# Nanobody swaps against a DUF4258 domain-containing protein

The target is a DUF4258 domain-containing protein from unclassified Betaproteobacteria.

Target sequence: MEVAAMATYFTEHARARMQQRGISAAAIDMLLSYGRTSHDHHGGEIVFFDKAARERLAKQDPAAARLARTYAVLGSDGMVVTVGHRYRRIRH

Starting nanobody, numbered sequentially: QVQLQESGGGLVQAGGSLRLSCAASGSVSRLPMMTWYRQAPGKQREWVATMFILSSPQYASSVEGRFTLSRDNAKNTVYLQMNSLKPEDTAVYYCNLRQFGREYWGQGTQVTVSS

Predicted complex (target, then binder):
Amino acid sequence: MEVAAMATYFTEHARARMQQRGISAAAIDMLLSYGRTSHDHHGGEIVFFDKAARERLAKQDPAAARLARTYAVLGSDGMVVTVGHRYRRIRH
Amino acid sequence: QVQLQESGGGLVQAGGSLRLSCAASGSVSRLPMMTWYRQAPGKQREWVATMFILSSPQYASSVEGRFTLSRDNAKNTVYLQMNSLKPEDTAVYYCNLRQFGREYWGQGTQVTVSS
């Protein structure tokens, strides 16, 4: 059940941001599977598609290329704290 | 460094059931894309089913309706419930995890379906 999985893996805030920003379950599944993590200076982790991953997504499915700006922030317990679309470079 | 351990294979009569397990250990986050493949002797490995966190699982047409994926998050384990087994389901079954751009494979578990 998608609702139970959402509560298990995502904070209320992250779930609200998915709805507000039109970020699909498929985009998040792809992000967690193929994305790269980067440590931020505040103890969290950002998951995002690097250039190589974005290129692979575009080859496999040109429509998936628009999802390539999706990112997620993970808390120290591994929960997804928020999600969004990057409009600028993610720090590495 | 993730290790995957398959279990639950064995010998079963046609029409029977088995449940395979794929237990993950090590630097496991969420098991975001767990896939079962199978390989019969002399044949190429074929895709069986894929479990995601959020999206509905997907199944090969040859097993749809008979095989069901599930997960137990407390044990970091994904299960493949195989019902109505047929001799053509005989194969070594492998689990695969894709997580944060890396791919991991288990050692495989043998399933043999006798007629």
């Amino acid at each position: 059940m998608e609702v139970a999985a959402m509560a298990t893996y995502f904070t209320e805030h992250a779930r609200a941001r998915m709805q507000q920003r039109g970020i699909s379950a498929a985009a998040i599944d792809m992000l967690l599977s193929y994305g790269r993590t980067s440590h931020d200076h505040h103890g969290g982790e950002i998951v995002f598609f690097d250039k190589a991953a974005r290129e692979r997504l575009a080859k496999q499915d040109p429509a998936a290329a628009r999802l390539a700006r999706t990112y997620a922030v993970l808390g120290s317990d591994g929960m997804v704290v928020t999600v969004g679309h990057r409009y600028r470079r993610i720090r590495h | 460094q993730v290790q995957l351990q398959e279990s639950g294979g064995g010998l079963v009569q046609a029409g029977g059931s088995l449940r395979l397990s794929c237990a993950a250990s090590g630097s496991v986050s969420r098991l975001p894309m767990m896939t079962w493949y199978r390989q019969a002797p002399g044949k190429q490995r074929e895709w069986v089913a894929t479990m995601f966190i959020l999206s509905s699982p997907q199944y090969a047409s040859s097993v749809e309706g008979r095989f069901t994926l599930s997960r137990d998050n407390a044990k970091n384990t994904v299960y493949l419930q195989m019902n109505s087994l047929k001799p053509e389901d005989t194969a070594v079954y492998y689990c695969n995890l894709r997580q944060f751009g890396r791919e991991y494979w288990g050692q495989g578990t043998q399933v043999t379906v006798s007629s």

All structures and binding changes here are computed predictions, with no measurements to confirm them.

## CDR2 and its neighboring loops

Round 1 pairs L54M with G101F. Honestly, the mutant looks like a big step backward in predicted binding. Originally, L54 in CDR2 nestles against target M6, F10, A25 and I28, while G101 in CDR3 hydrogen-bonds to the target's S33 backbone. The mutant has no reliable pose to explain the loss, and the starting design remains the reference.

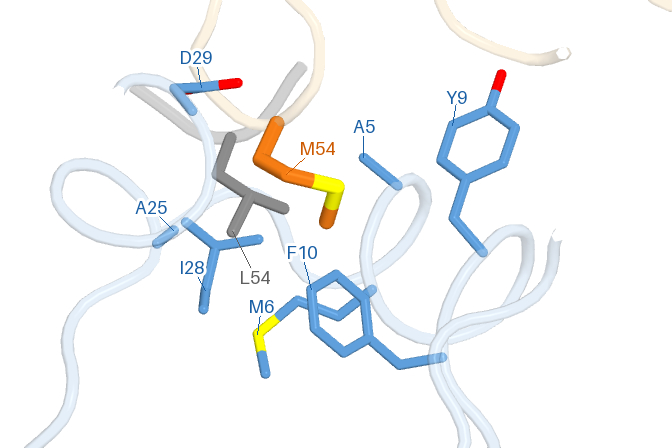
L54M among target M6, F10, A25 and I28, with the old side chain gray, the new one orange and target residues blue. These views use one predicted model apiece and draw its polar contacts as dashes; the text counts only contacts that most of the models share.

If S29N and I53L were made, as in round 2, binding would probably improve. In CDR1, N29 grazes target L74, where serine had no steady contact. L53 preserves isoleucine's packing on target Y9 and backbone hydrogen bond to target D29, which L54 now also leans on. The fit may simply be snugger. Both swaps enter the reference.

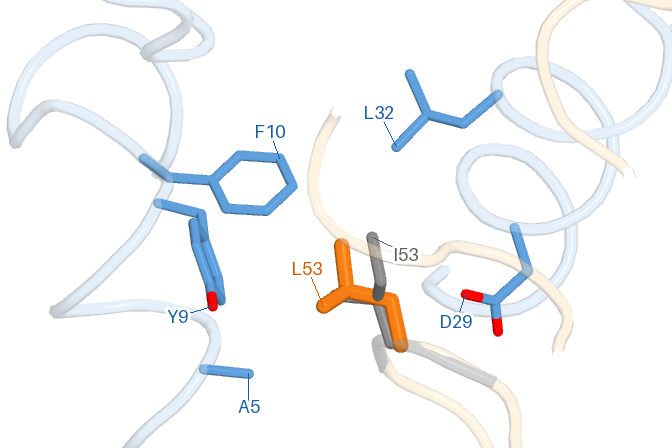
I53L beside target Y9 and D29.

Round 3 checks R98D and G101L in silico; they look like a major downgrade. In CDR3, D98 keeps arginine's contact with target Y34 but loses S33. L101 adds packing on target Y34, G35 and R36, yet drops glycine's backbone bond to G35. The charge reversal or the added bulk could be responsible.

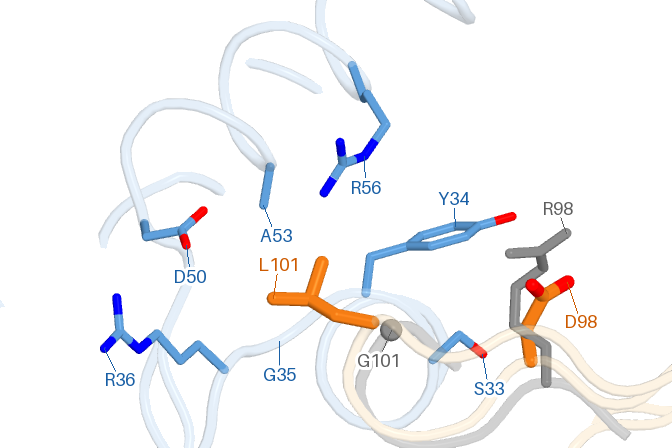
R98D and G101L near target S33, Y34, G35 and R36.

For round 4, my guess is that F52M with R98V leaves binding about unchanged. M52 in CDR2 still touches target D29 but loses phenylalanine's contact with M30. V98 rests on target S33 and Y34 as arginine did, suggesting that a positive charge is dispensable there. The reference stays.

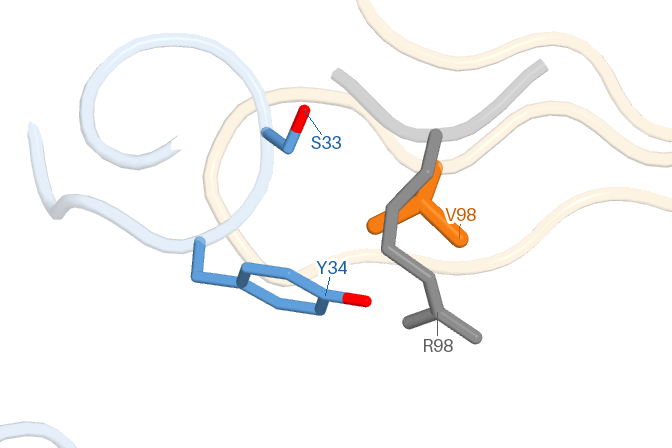
R98V against target S33 and Y34.

Here's the takeaway for round 5's M33Y and L54Y: predicted binding deteriorates sharply. The binder's Y33, in CDR1, adds target D29 to methionine's contacts with S33 and Y34. Y54 reaches target Y9 and L32 but gives up M6 and a backbone bond to E2. The rings may be too bulky to seat well.

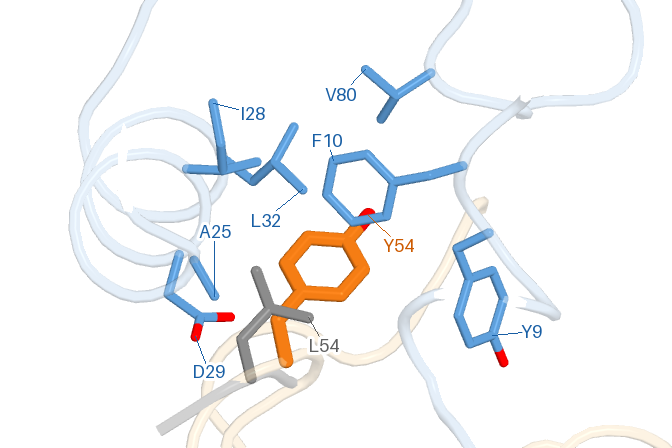
L54Y among target Y9, F10, I28 and L32.

Round 6 brings L53T and F100M. Honestly, this mutant looks far weaker in the prediction. In the reference, L53 lies on target Y9, and F100 in CDR3 covers target L32, T37 and V47. With no trustworthy pose for the mutant, the cause stays open.

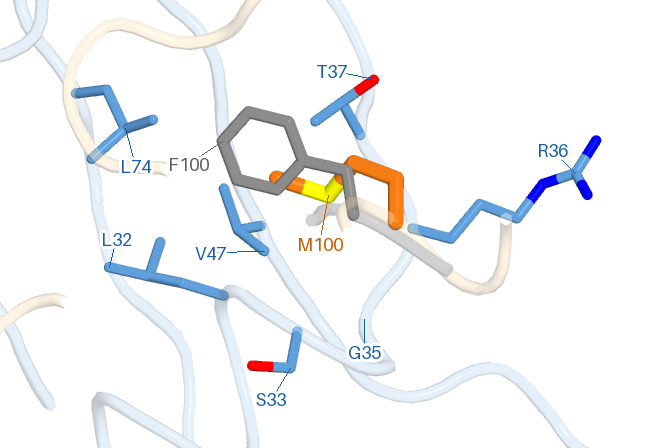
F100M near target L32, T37 and V47.

If L54Y and R98N were made, as in round 7, binding would probably be compromised. N98 retains arginine's contacts with target S33 and Y34, while Y54 again gains Y9 and L32 at the expense of M6 and the E2 bond. That repetition points toward a poorly fitting tyrosine, though it is never tested alone.

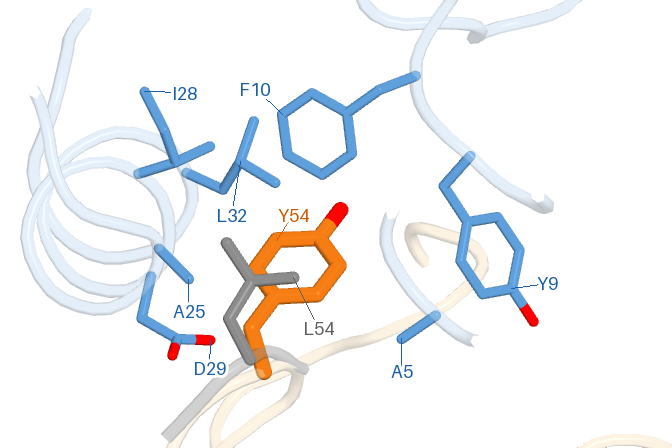
L54Y among target A5, Y9, F10 and L32.

## Around the target's Y9 and L32

Round 8 checks R30E and F100S in silico; they look like a steep downgrade. E30 in CDR1 touches target Y9, as arginine did. S100 keeps the backbone bonds to target L32 and S33 but loses the ring's packing on L32, T37 and V47. Uncovering that patch could be costly, as could reversing the binder's charge at 30.

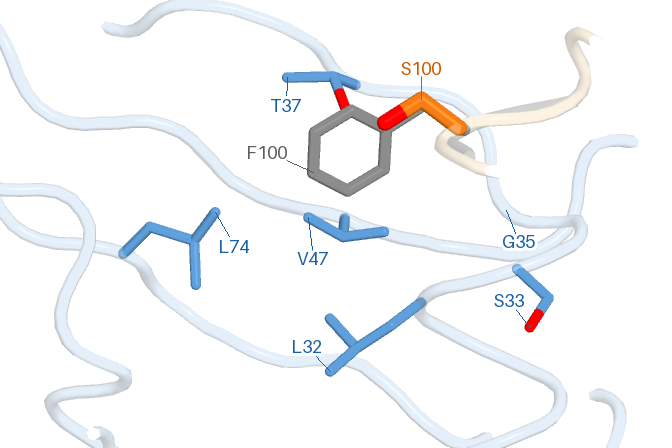
F100S near target L32, S33, T37 and V47.

My guess for round 9 is that R30S with L53V weakens binding. S30 only skims target Y9 and G78, where arginine rested against Y9. V53 keeps leucine's contacts with target Y9 and D29, but L54 stops packing on D29. The shorter side chains probably fill this surface less well.

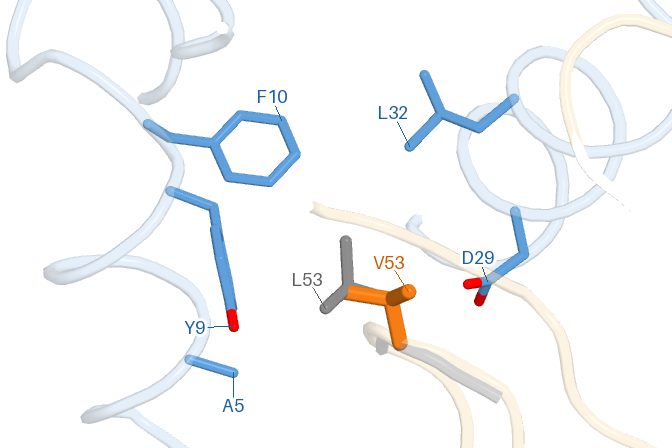
L53V beside target Y9 and D29.

The takeaway for round 10's P32L and L54I: predicted binding deteriorates. The binder's P32, in CDR1, sits on target L32, whereas its replacement finds no steady partner. I54 keeps leucine's packing but loses the backbone bond to target E2. Proline may help shape its loop, and isoleucine's early branch may fit awkwardly.

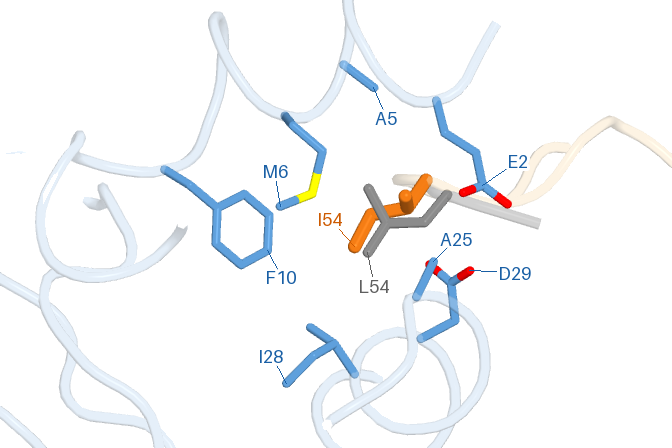
L54I among target E2, M6, F10 and I28.

Round 11 combines F52M and F100L. Honestly, the prediction looks like a wash. M52 again loses target M30, while L100 reproduces phenylalanine's backbone bonds and its packing on target L32, T37 and V47. Neither position seems to need an aromatic ring. The reference is unchanged.

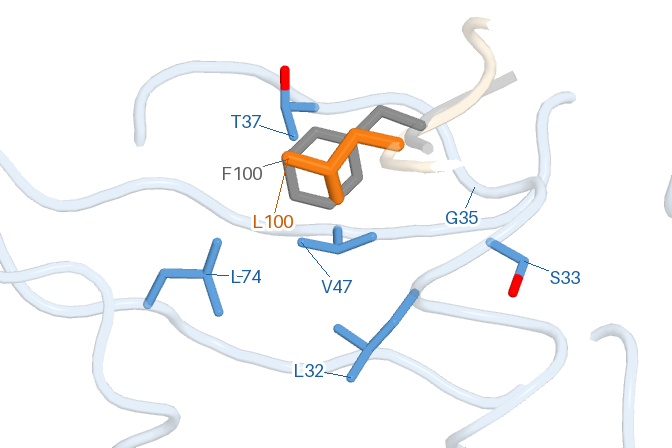
F100L against target L32, T37 and V47.

## The target's D29 to T37 stretch

If R98Q and Q99N were made, as in round 12, binding would probably improve. Q98 takes over arginine's place on target S33 and Y34, and N99 brushes target L32 and S33 as glutamine did. Elsewhere, L53 gains target F10 and L54 loses its packing on D29. These contacts don't readily explain the gain. Both swaps join the reference.

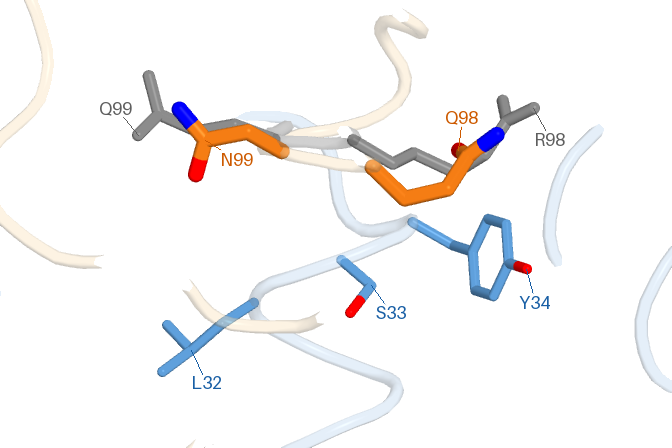
R98Q and Q99N beside target L32, S33 and Y34.

Round 13 checks S55K and F100N in silico; they look like a severe downgrade. In CDR2, K55 reaches target A26 and keeps the backbone bond to D29, but loses serine's side-chain bond to that carboxylate. N100 holds its backbone bonds while shedding the ring's packing on target L32, T37, V47 and L74. Either loss could matter.

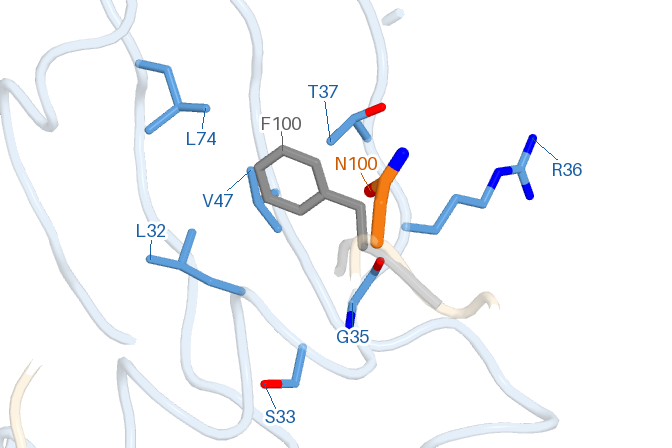
F100N near target L32, T37, V47 and L74.

In round 14, my guess is that L53T with L54I greatly weakens binding. T53 keeps target Y9 and picks up L32, but loses A5 and F10. I54 retains leucine's contacts and adds target D29. A small polar threonine seems a poor match for this greasy surface, though isoleucine may contribute too.

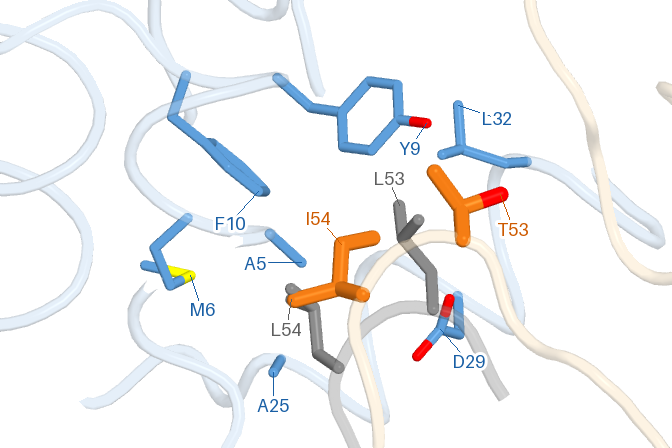
L53T and L54I near target A5, M6, Y9 and F10.

Here's the takeaway for round 15's F52M and S55H: predicted binding falls steeply. M52 loses target M30. H55 keeps serine's hydrogen bonds to target D29 and adds packing on A26 and D29, but L53 slips off A5 and F10. Since F52M appeared in earlier neutral pairs, histidine's bulk is the likelier cause.

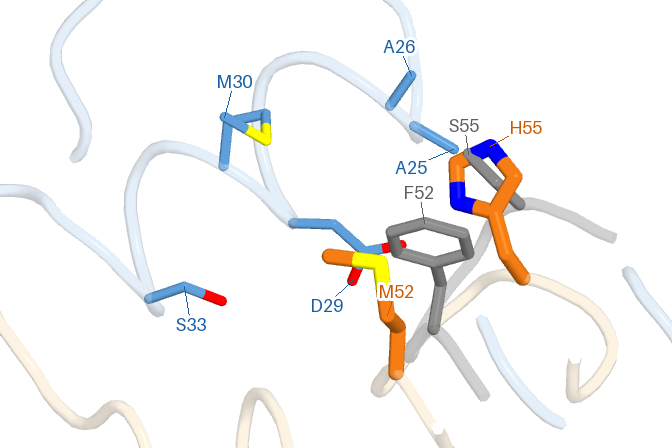
F52M and S55H near target A26, D29 and M30.

## CDR1 and CDR3 beside the target's strands

Round 16 pairs R30F with F100N. Honestly, the mutant looks like an improvement in predicted binding. F30 gives up arginine's bond to the target's G78 backbone, which binder N29 now bonds to, and spreads from target Y9 onto L32, L74 and V80. N100 trades the ring's packing for hydrogen bonds to target T37, absent in round 13. The new ring may cover some of the hydrophobic surface the old one vacates. Both swaps enter the reference.

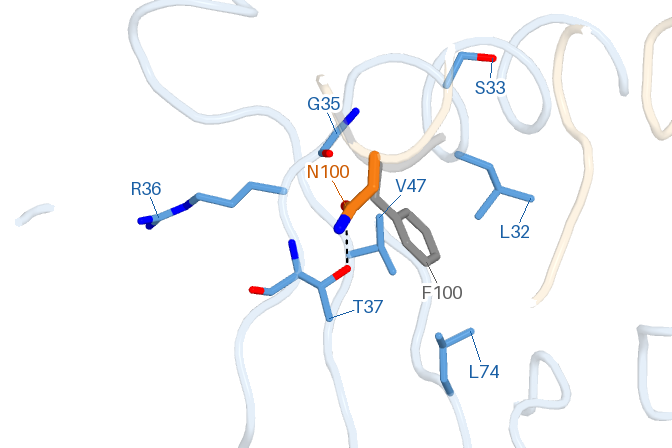
F100N beside target L32, S33 and T37.

If P32V and P57D were made, as in round 17, binding would probably suffer. The binder's V32 keeps proline's contacts with target L32 and S33 and adds D29. Position 57 makes no steady contact before or after. Contacts don't explain the drop, though removing prolines may loosen the loops.

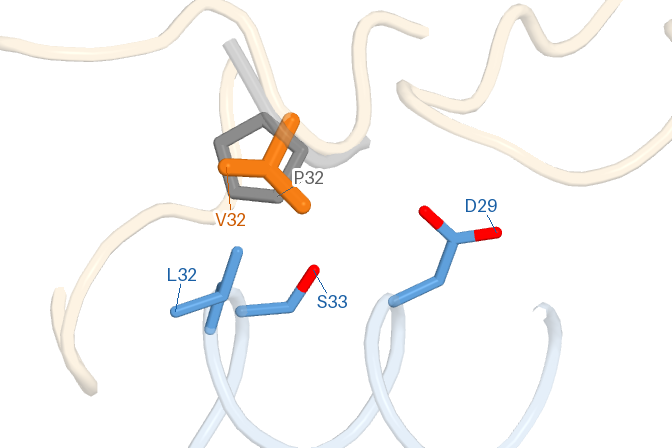
P32V near target D29, L32 and S33.

## What this target wants

The best design is the round 16 reference, carrying S29N, R30F, I53L, R98Q, Q99N and F100N. It has a confidently modelled interface and is predicted to bind far better than the start.

Final sequence: QVQLQESGGGLVQAGGSLRLSCAASGSVNFLPMMTWYRQAPGKQREWVATMFLLSSPQYASSVEGRFTLSRDNAKNTVYLQMNSLKPEDTAVYYCNLQNNGREYWGQGTQVTVSS

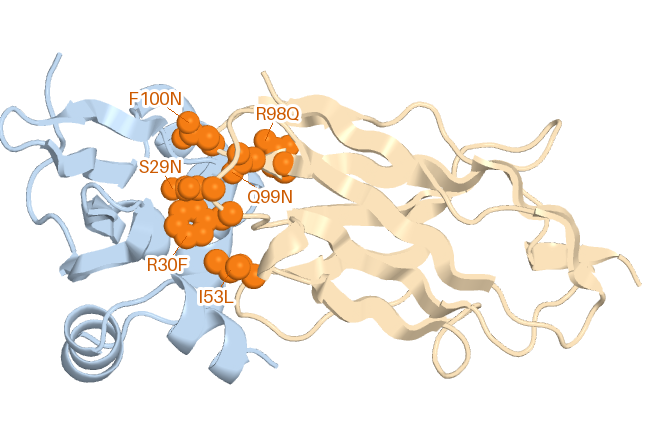
The final complex, with the target pale blue, the binder pale orange and side chains that differ from the start as orange spheres.

The predictions favor leucines at binder positions 53 and 54, against the target's hydrophobic A5, M6, Y9, F10, A25 and I28. Beside them, a small serine at 55 joins the CDR2 backbone in hydrogen-bonding to target D29. In CDR1, they favor F30 across target Y9, L32, L74 and V80, supported by N29, P32 and M33.

CDR3 is favored with neutral Q98 and N99, and with the backbone of 100 and G101 bonded along target L32 and S33. Position 100 accepts phenylalanine or leucine, while asparagine comes out ahead only alongside F30. Position 52 tolerates methionine.

The predictions discourage tyrosine or isoleucine at 54, smaller residues at 53, bulk at 55 or 101, acids at 30 or 98, and replacing P32. Every swap came with a partner, so these preferences remain inferences from pairs.